Designing a minibinder against an Actinomycetes translation initiation inhibitor

A phenylalanine on a target helix sits at the heart of this site, with glutamates and arginines to one side and a histidine-bearing loop nearby. The target is a translation initiation inhibitor from Actinomycetes, and the binder is a helical protein of 89 residues. All structures and outcomes here are computed predictions, untested by experiment.

Target sequence: MTIERVKPEGLAPAHGYAHATIATGTRLVHVGGQIANDIDGAIPSPGDHRAQAELALRNLVTALEAAGGQPSDLANITVYIVGLDPRTQEETFAGYGAAAAELKVRSTGFAVIGVAALGHPDALIELTATAVLD

Starting binder: SKKDRRIEAKFMGLVMGLAFAGEMVEELGDPEMIAMQKIFREAKENGISYEKTKKQVLPLLRKVFPDASEEQVKDMFKRLARVMAVVEQ

Predicted structure:
Amino acid sequence: MTIERVKPEGLAPAHGYAHATIATGTRLVHVGGQIANDIDGAIPSPGDHRAQAELALRNLVTALEAAGGQPSDLANITVYIVGLDPRTQEETFAGYGAAAAELKVRSTGFAVIGVAALGHPDALIELTATAVLD
Amino acid sequence: SKKDRRIEAKFMGLVMGLAFAGEMVEELGDPEMIAMQKIFREAKENGISYEKTKKQVLPLLRKVFPDASEEQVKDMFKRLARVMAVVEQ
Repeated sequence: MTIERVKPEGLAPAHGYAHATIATGTRLVHVGGQIANDIDGAIPSPGDHRAQAELALRNLVTALEAAGGQPSDLANITVYIVGLDPRTQEETFAGYGAAAAELKVRSTGFAVIGVAALGHPDALIELTATAVLD
Repeated sequence: SKKDRRIEAKFMGLVMGLAFAGEMVEELGDPEMIAMQKIFREAKENGISYEKTKKQVLPLLRKVFPDASEEQVKDMFKRLARVMAVVEQ
């Protein structure tokens, strides 16, 4: 399995993510939406975008590993944020970036989307992802 | 203003790049961003003061954002320091 990160000349430079990824492998993994909940389903960090982004990415990697993947297999991630503004985006990037560094999550296709609410009443962050395995 | 919105958008891209780079600093591609990431990493790991970090980073921000005011550049530093976990003493 390989992931090629595309750098198109006709688009603004992407820093920390890729405009497109090309993943070559035989099995597509859809990682369902991950929020910052613990094993009991509670969110230990209500109101805290940074802490929630960090735990949500850890939960994403846990789900991916249970499917037989590893962080380097990630091709695309979408981030959904409740209450998106410049400050909450910065806090989200700080938490995501800290977990990504620890877990060795590389640049992926990436989108940041503000939403009115998520399925769990305390959830501020939800991540979805695709990965490809061989 | 249009100018301010463009500066803010570019700054948010810089924030993402620095926050996500981790150990893969070379993937940043931009020499000023690479230098900033290394400065923030050194500050966190080696206890370099907030003020010393600011003195090293501000010139790089001025280079990347030549149209930003001094107040905008100082605000950018405060925001980056918070993101990169470099705490004012």

Initially, the binder's first helix lays M12, M16, A19 and F20 against that phenylalanine, target F93, while its fourth helix meets target E90. Each variant is compared with the template, the best design so far.

Does N46K, in the binder's second helix, improve or worsen predicted binding?

Result: Neither; it looks neutral. Neither asparagine nor lysine makes a lasting contact with the target here, which probably explains the indifference. The template keeps N46.

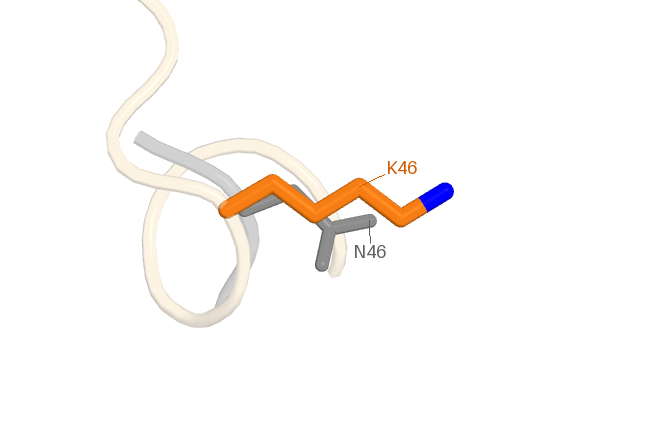
N46K, with no target residue near enough to draw; close-ups show old side chains gray, new ones orange and target residues blue. Each close-up shows one of several predicted models, with close polar atoms joined by dashes; the text goes by what most predictions agree on, which may be fewer bonds.

Should G13D, in the first helix, be considered a gain-of-binding variant?

Result: Yes, it gains predicted binding. Glycine only grazes target H15, whereas aspartate rests against it and forms a hydrogen bond, plausibly securing that loop. Elsewhere, binder E23 gains a salt bridge with target K104, and binder L28 loses its backbone hydrogen bond to H15. D13 joins the template.

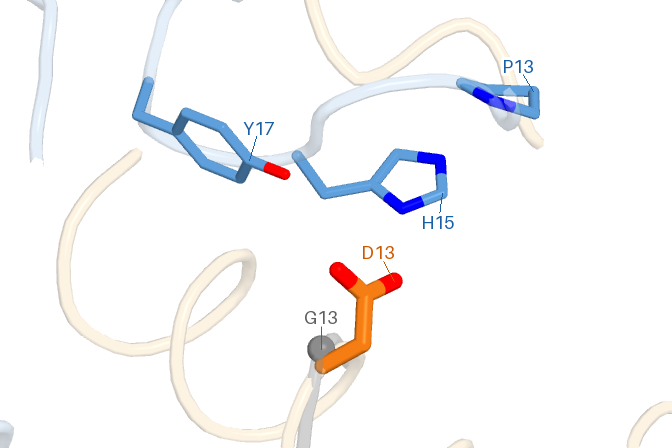
G13D beside target P13, H15 and Y17.

If we make M24V, in the loop after the first helix, do we lose affinity?

Result: Yes, predicted affinity falls. Methionine lies against target R106, which the shorter valine apparently cannot reach. Binder D13 also loses its hydrogen bond to target H15. The template keeps M24.

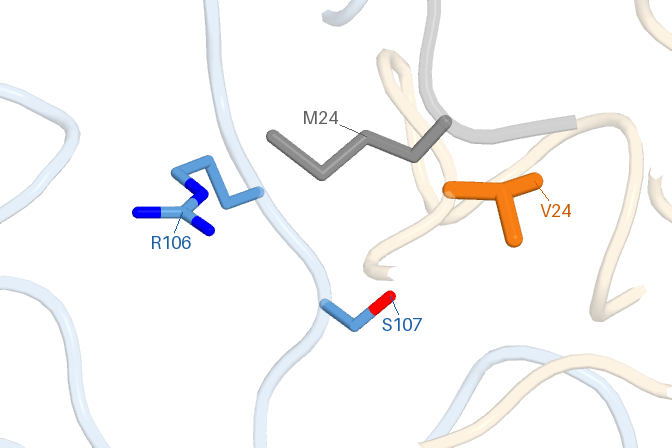
M24V with target R106 and S107.

Does F11A+E27D, spanning the first helix and the following loop, improve or worsen binding?

Result: It worsens predicted binding. Alanine gives up the light touch of binder F11 on target E90, while the shortened acid at position 27 only brushes target K7 and R106. Such faint contacts do not explain the loss, and neither mutation is kept.

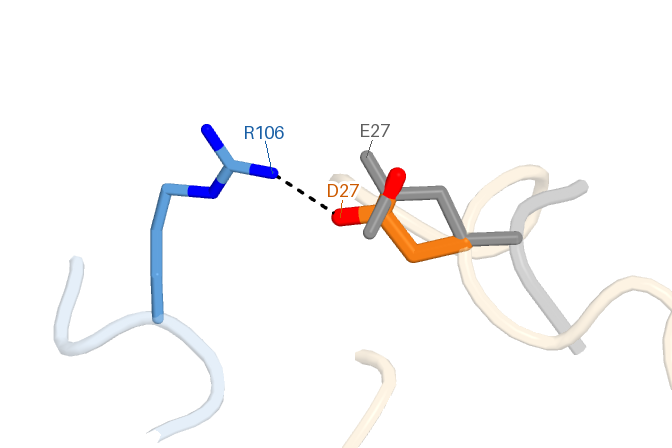
E27D near target R106.

Should R82K+V83F, in the fourth helix, count as a gain-of-binding variant?

Result: No, predicted binding drops sharply. Binder R82 forms salt bridges with target E90 and E91 and a backbone hydrogen bond to target R50; lysine retains only the E91 bridge. Phenylalanine at 83 trades valine's contact with target E90 for F93. Either change could be responsible, and both are discarded.

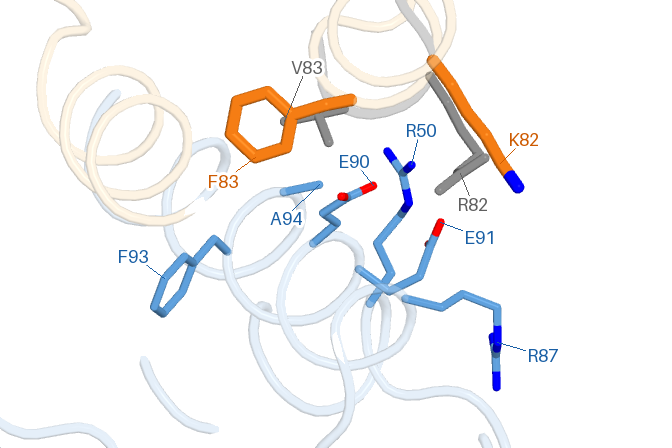
R82K+V83F among target R50, R87, E90, E91, F93 and A94.

If we make R79Y, also in the fourth helix, do we lose affinity?

Result: Yes, modelled affinity falls steeply. Tyrosine still leans on target E90 and hydrogen-bonds to the backbone of target P86 and E90, but arginine's salt bridge to E90 is gone. Neutral hydrogen bonds seem a poor substitute for that charge pair. R79 stays.

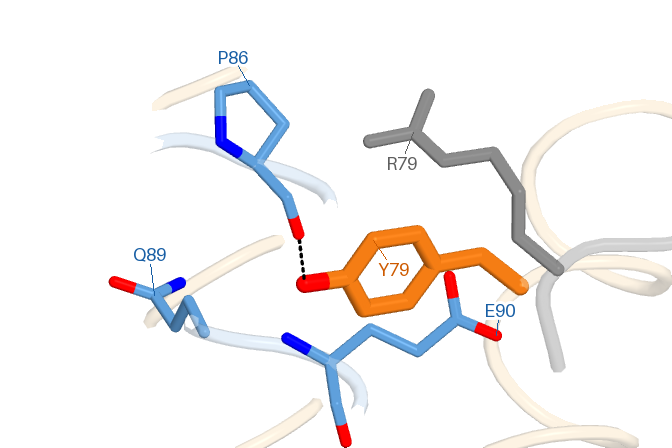
R79Y with target P86, Q89 and E90.

Can you tell whether R82Y improves or worsens binding?

Result: It greatly worsens predicted binding. Tyrosine touches and hydrogen-bonds to target E91 but forfeits the salt bridges to E90 and E91. Pairing with these acids appears to outweigh arginine's unfavorable closeness to target R50 and R87. R82 stays.

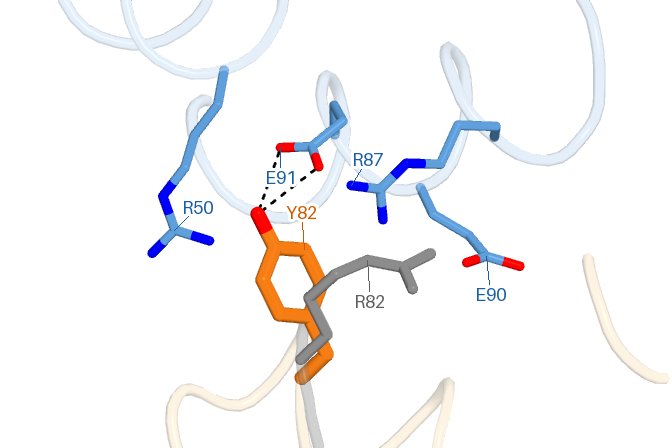
R82Y with target R50, R87, E90 and E91.

Should the loop mutation M24F be considered a gain-of-binding variant?

Result: Yes, computed binding improves. Phenylalanine keeps methionine's contact with target R106 and adds K104. A broad ring can lie along the hydrocarbon stems of these basic residues, an explanation that also fits the loss with the smaller valine. Binder E27 and L28 settle against target R106 and H15, respectively. F24 enters the template.

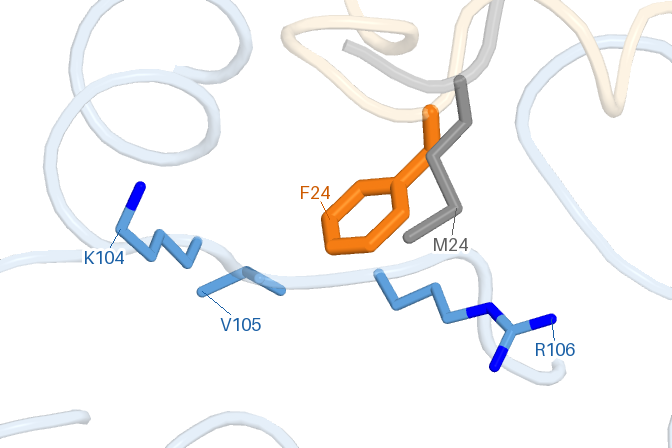
M24F beside target K104, V105 and R106.

If we make A19E, in the first helix, do we lose affinity?

Result: Yes, predicted affinity falls a long way. Alanine sits against target F93, and glutamate extends to A94 as well. The likely cost is stripping water from a charged group on a nonpolar surface that offers it no partner. A19 remains.

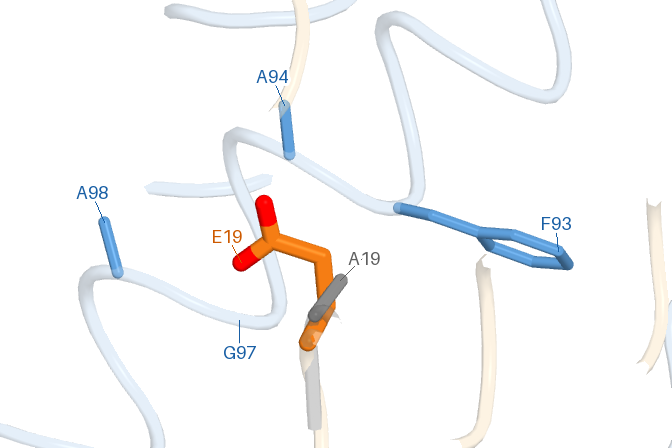
A19E with target F93, A94, G97 and A98.

Does M16R+L18V, both in the first helix, improve or worsen binding?

Result: It improves predicted binding. Arginine preserves methionine's packing against target Y17, F93 and F110 and adds a hydrogen bond to the backbone of target H15. Position 18 has no persistent target contact before or after. Arginine offers the visible explanation, but the pair cannot separate their contributions. Both are carried forward.

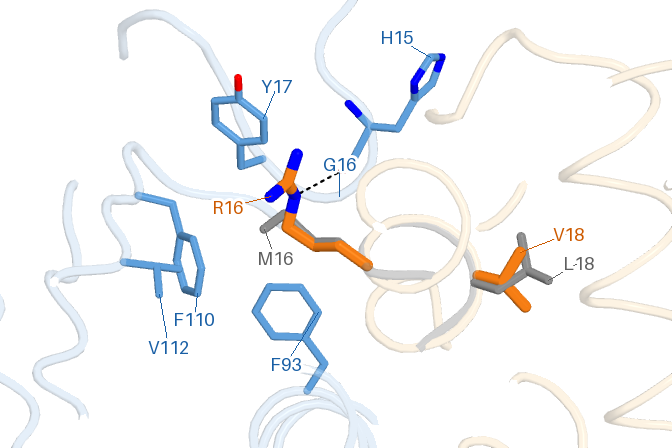
M16R+L18V with target H15, G16, Y17, F93, F110 and V112.

Is V83L, in the fourth helix, a gain-of-binding variant?

Result: No, predicted binding is far weaker. Like phenylalanine earlier, leucine keeps target A94 but exchanges E90 for F93. Binder R16 loses its bond to the target H15 backbone, suggesting that extra bulk disturbs the neighboring fit. V83 stays.

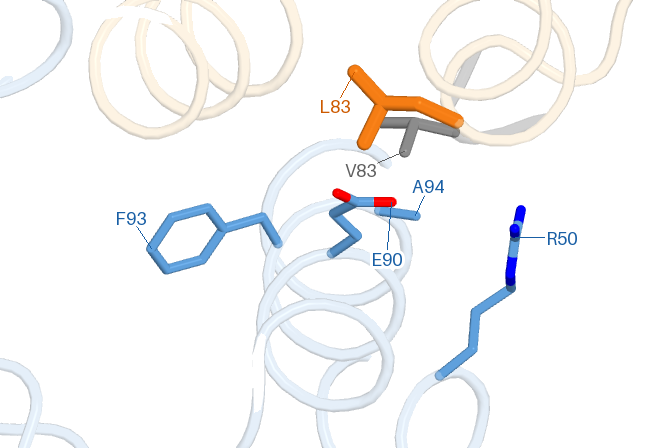
V83L among target R50, E90, F93 and A94.

If we make R16M+F24D, do we lose affinity?

Result: Yes, expected affinity drops heavily. Methionine retains the aromatic contacts but cannot supply arginine's hydrogen bond to target H15. Aspartate replaces the ring's packing against target K104 and R106 with a salt bridge to R106 and hydrogen bonds to S107. These polar gains apparently fail to cover the losses, though the blame cannot be divided. The template is unchanged.

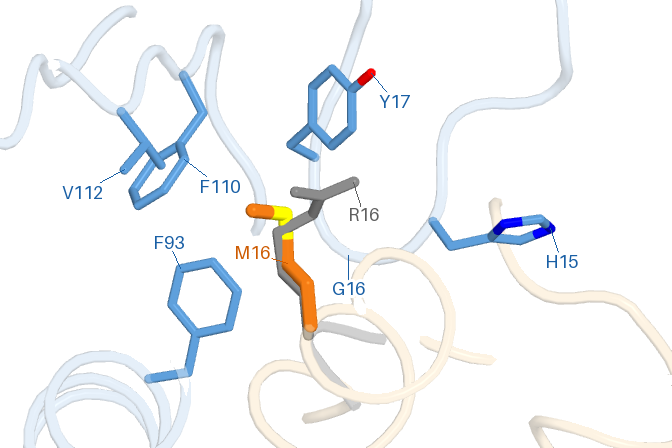
R16M with target H15, G16, Y17, F93, F110 and V112.

Does F11L, in the first helix, improve or worsen binding?

Result: It worsens modelled binding. Phenylalanine merely skims target E90 and leucine makes no stable contact, so the interface explains little. The ring may support the binder's own fold, which would also fit F11A+E27D. F11 is retained.

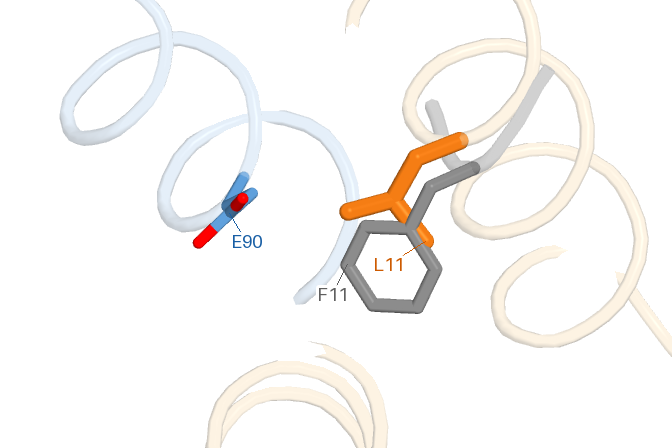
F11L near target E90.

Should G17H+D30E, in the first helix and the following loop, be considered a gain-of-binding variant?

Result: No, the predicted loss is large. Histidine presses on target H15 where glycine hardly reaches it, while either acid at position 30 only grazes H15. Binder D13 loses its hydrogen bond to H15, and binder E27 its salt bridge to target R106. Crowding at 17 is plausible but not isolated. Neither mutation is kept.

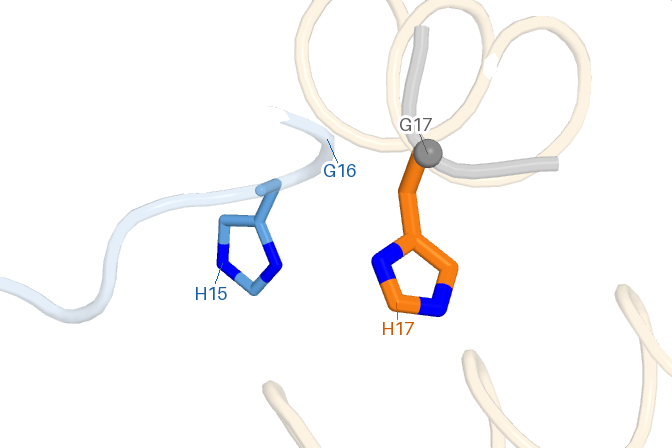
G17H beside target H15 and G16.

If we make F20H+V83A, in the first and fourth helices, do we lose affinity?

Result: Yes, computed affinity falls sharply. Binder F20 spans target G16, F93, Y96, G97 and F110, whereas the smaller, more polar histidine holds only Y96 and F110. Alanine at 83 gives up valine's snug fit against target E90 and A94. Lost packing at either position could account for the drop, and the template stands.

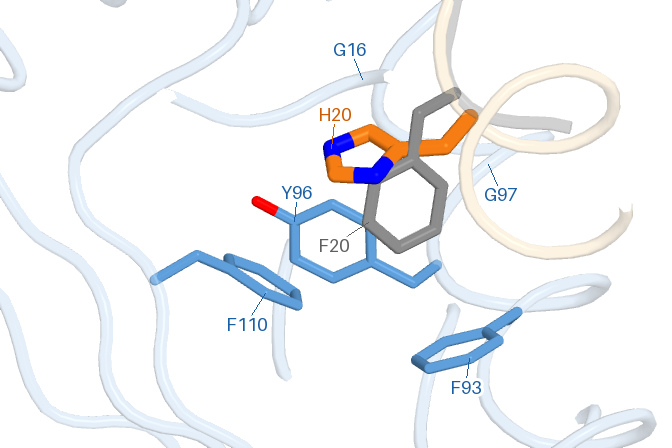
F20H with target G16, F93, Y96, G97 and F110.

Does D13Y+M33Y, in the first and second helices, improve or worsen binding?

Result: It makes predicted binding much worse. Tyrosine at 13 abandons aspartate's hydrogen bond to target H15 and lies against Y17, while position 33 touches H15 with either side chain. The binder shifts on the target, perhaps to accommodate the added bulk, and binder M12 loses contact with target F93. Both mutations are discarded.

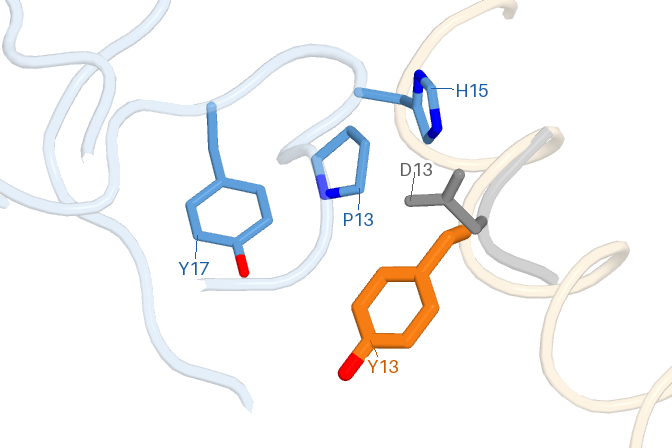
D13Y with target P13, H15 and Y17.

The best design overall carries G13D+M16R+L18V+M24F. It is predicted to bind far better than the starting binder, with a confidently modelled interface.

Final binder: SKKDRRIEAKFMDLVRGVAFAGEFVEELGDPEMIAMQKIFREAKENGISYEKTKKQVLPLLRKVFPDASEEQVKDMFKRLARVMAVVEQ

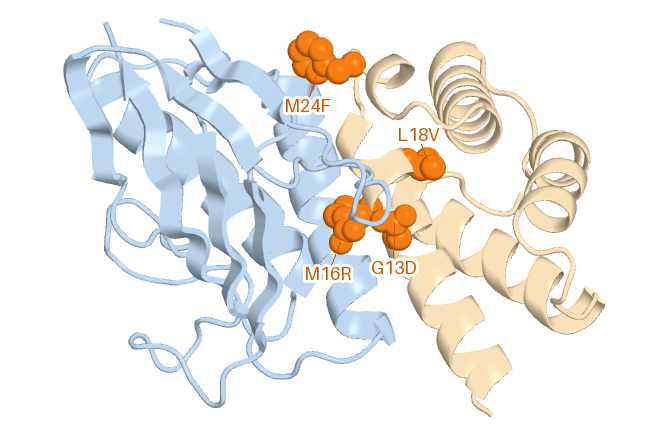
The whole final complex, target pale blue and binder pale orange, with side chains that differ from the start as orange spheres.

The predictions favor a binder that covers target F93 and its neighbors with M12, a phenylalanine at 20 and a long side chain at 16, where arginine can also bond to the target backbone. Target H15 is suited by an aspartate at binder position 13, with L28 and M33 packed alongside. Target K104 and R106 favor a large nonpolar ring at 24, flanked by binder acids E23 and E27. Target E90 and E91 call for arginines at 79 and 82, with a compact valine at 83.

The predictions argue against replacing either fourth-helix arginine with tyrosine, putting an acid at 19, shrinking 24, enlarging 83 or removing the ring at 11. Bulky residues at 13 or 17 and a polar ring at 20 also look unfavorable, although that evidence comes only from paired mutations.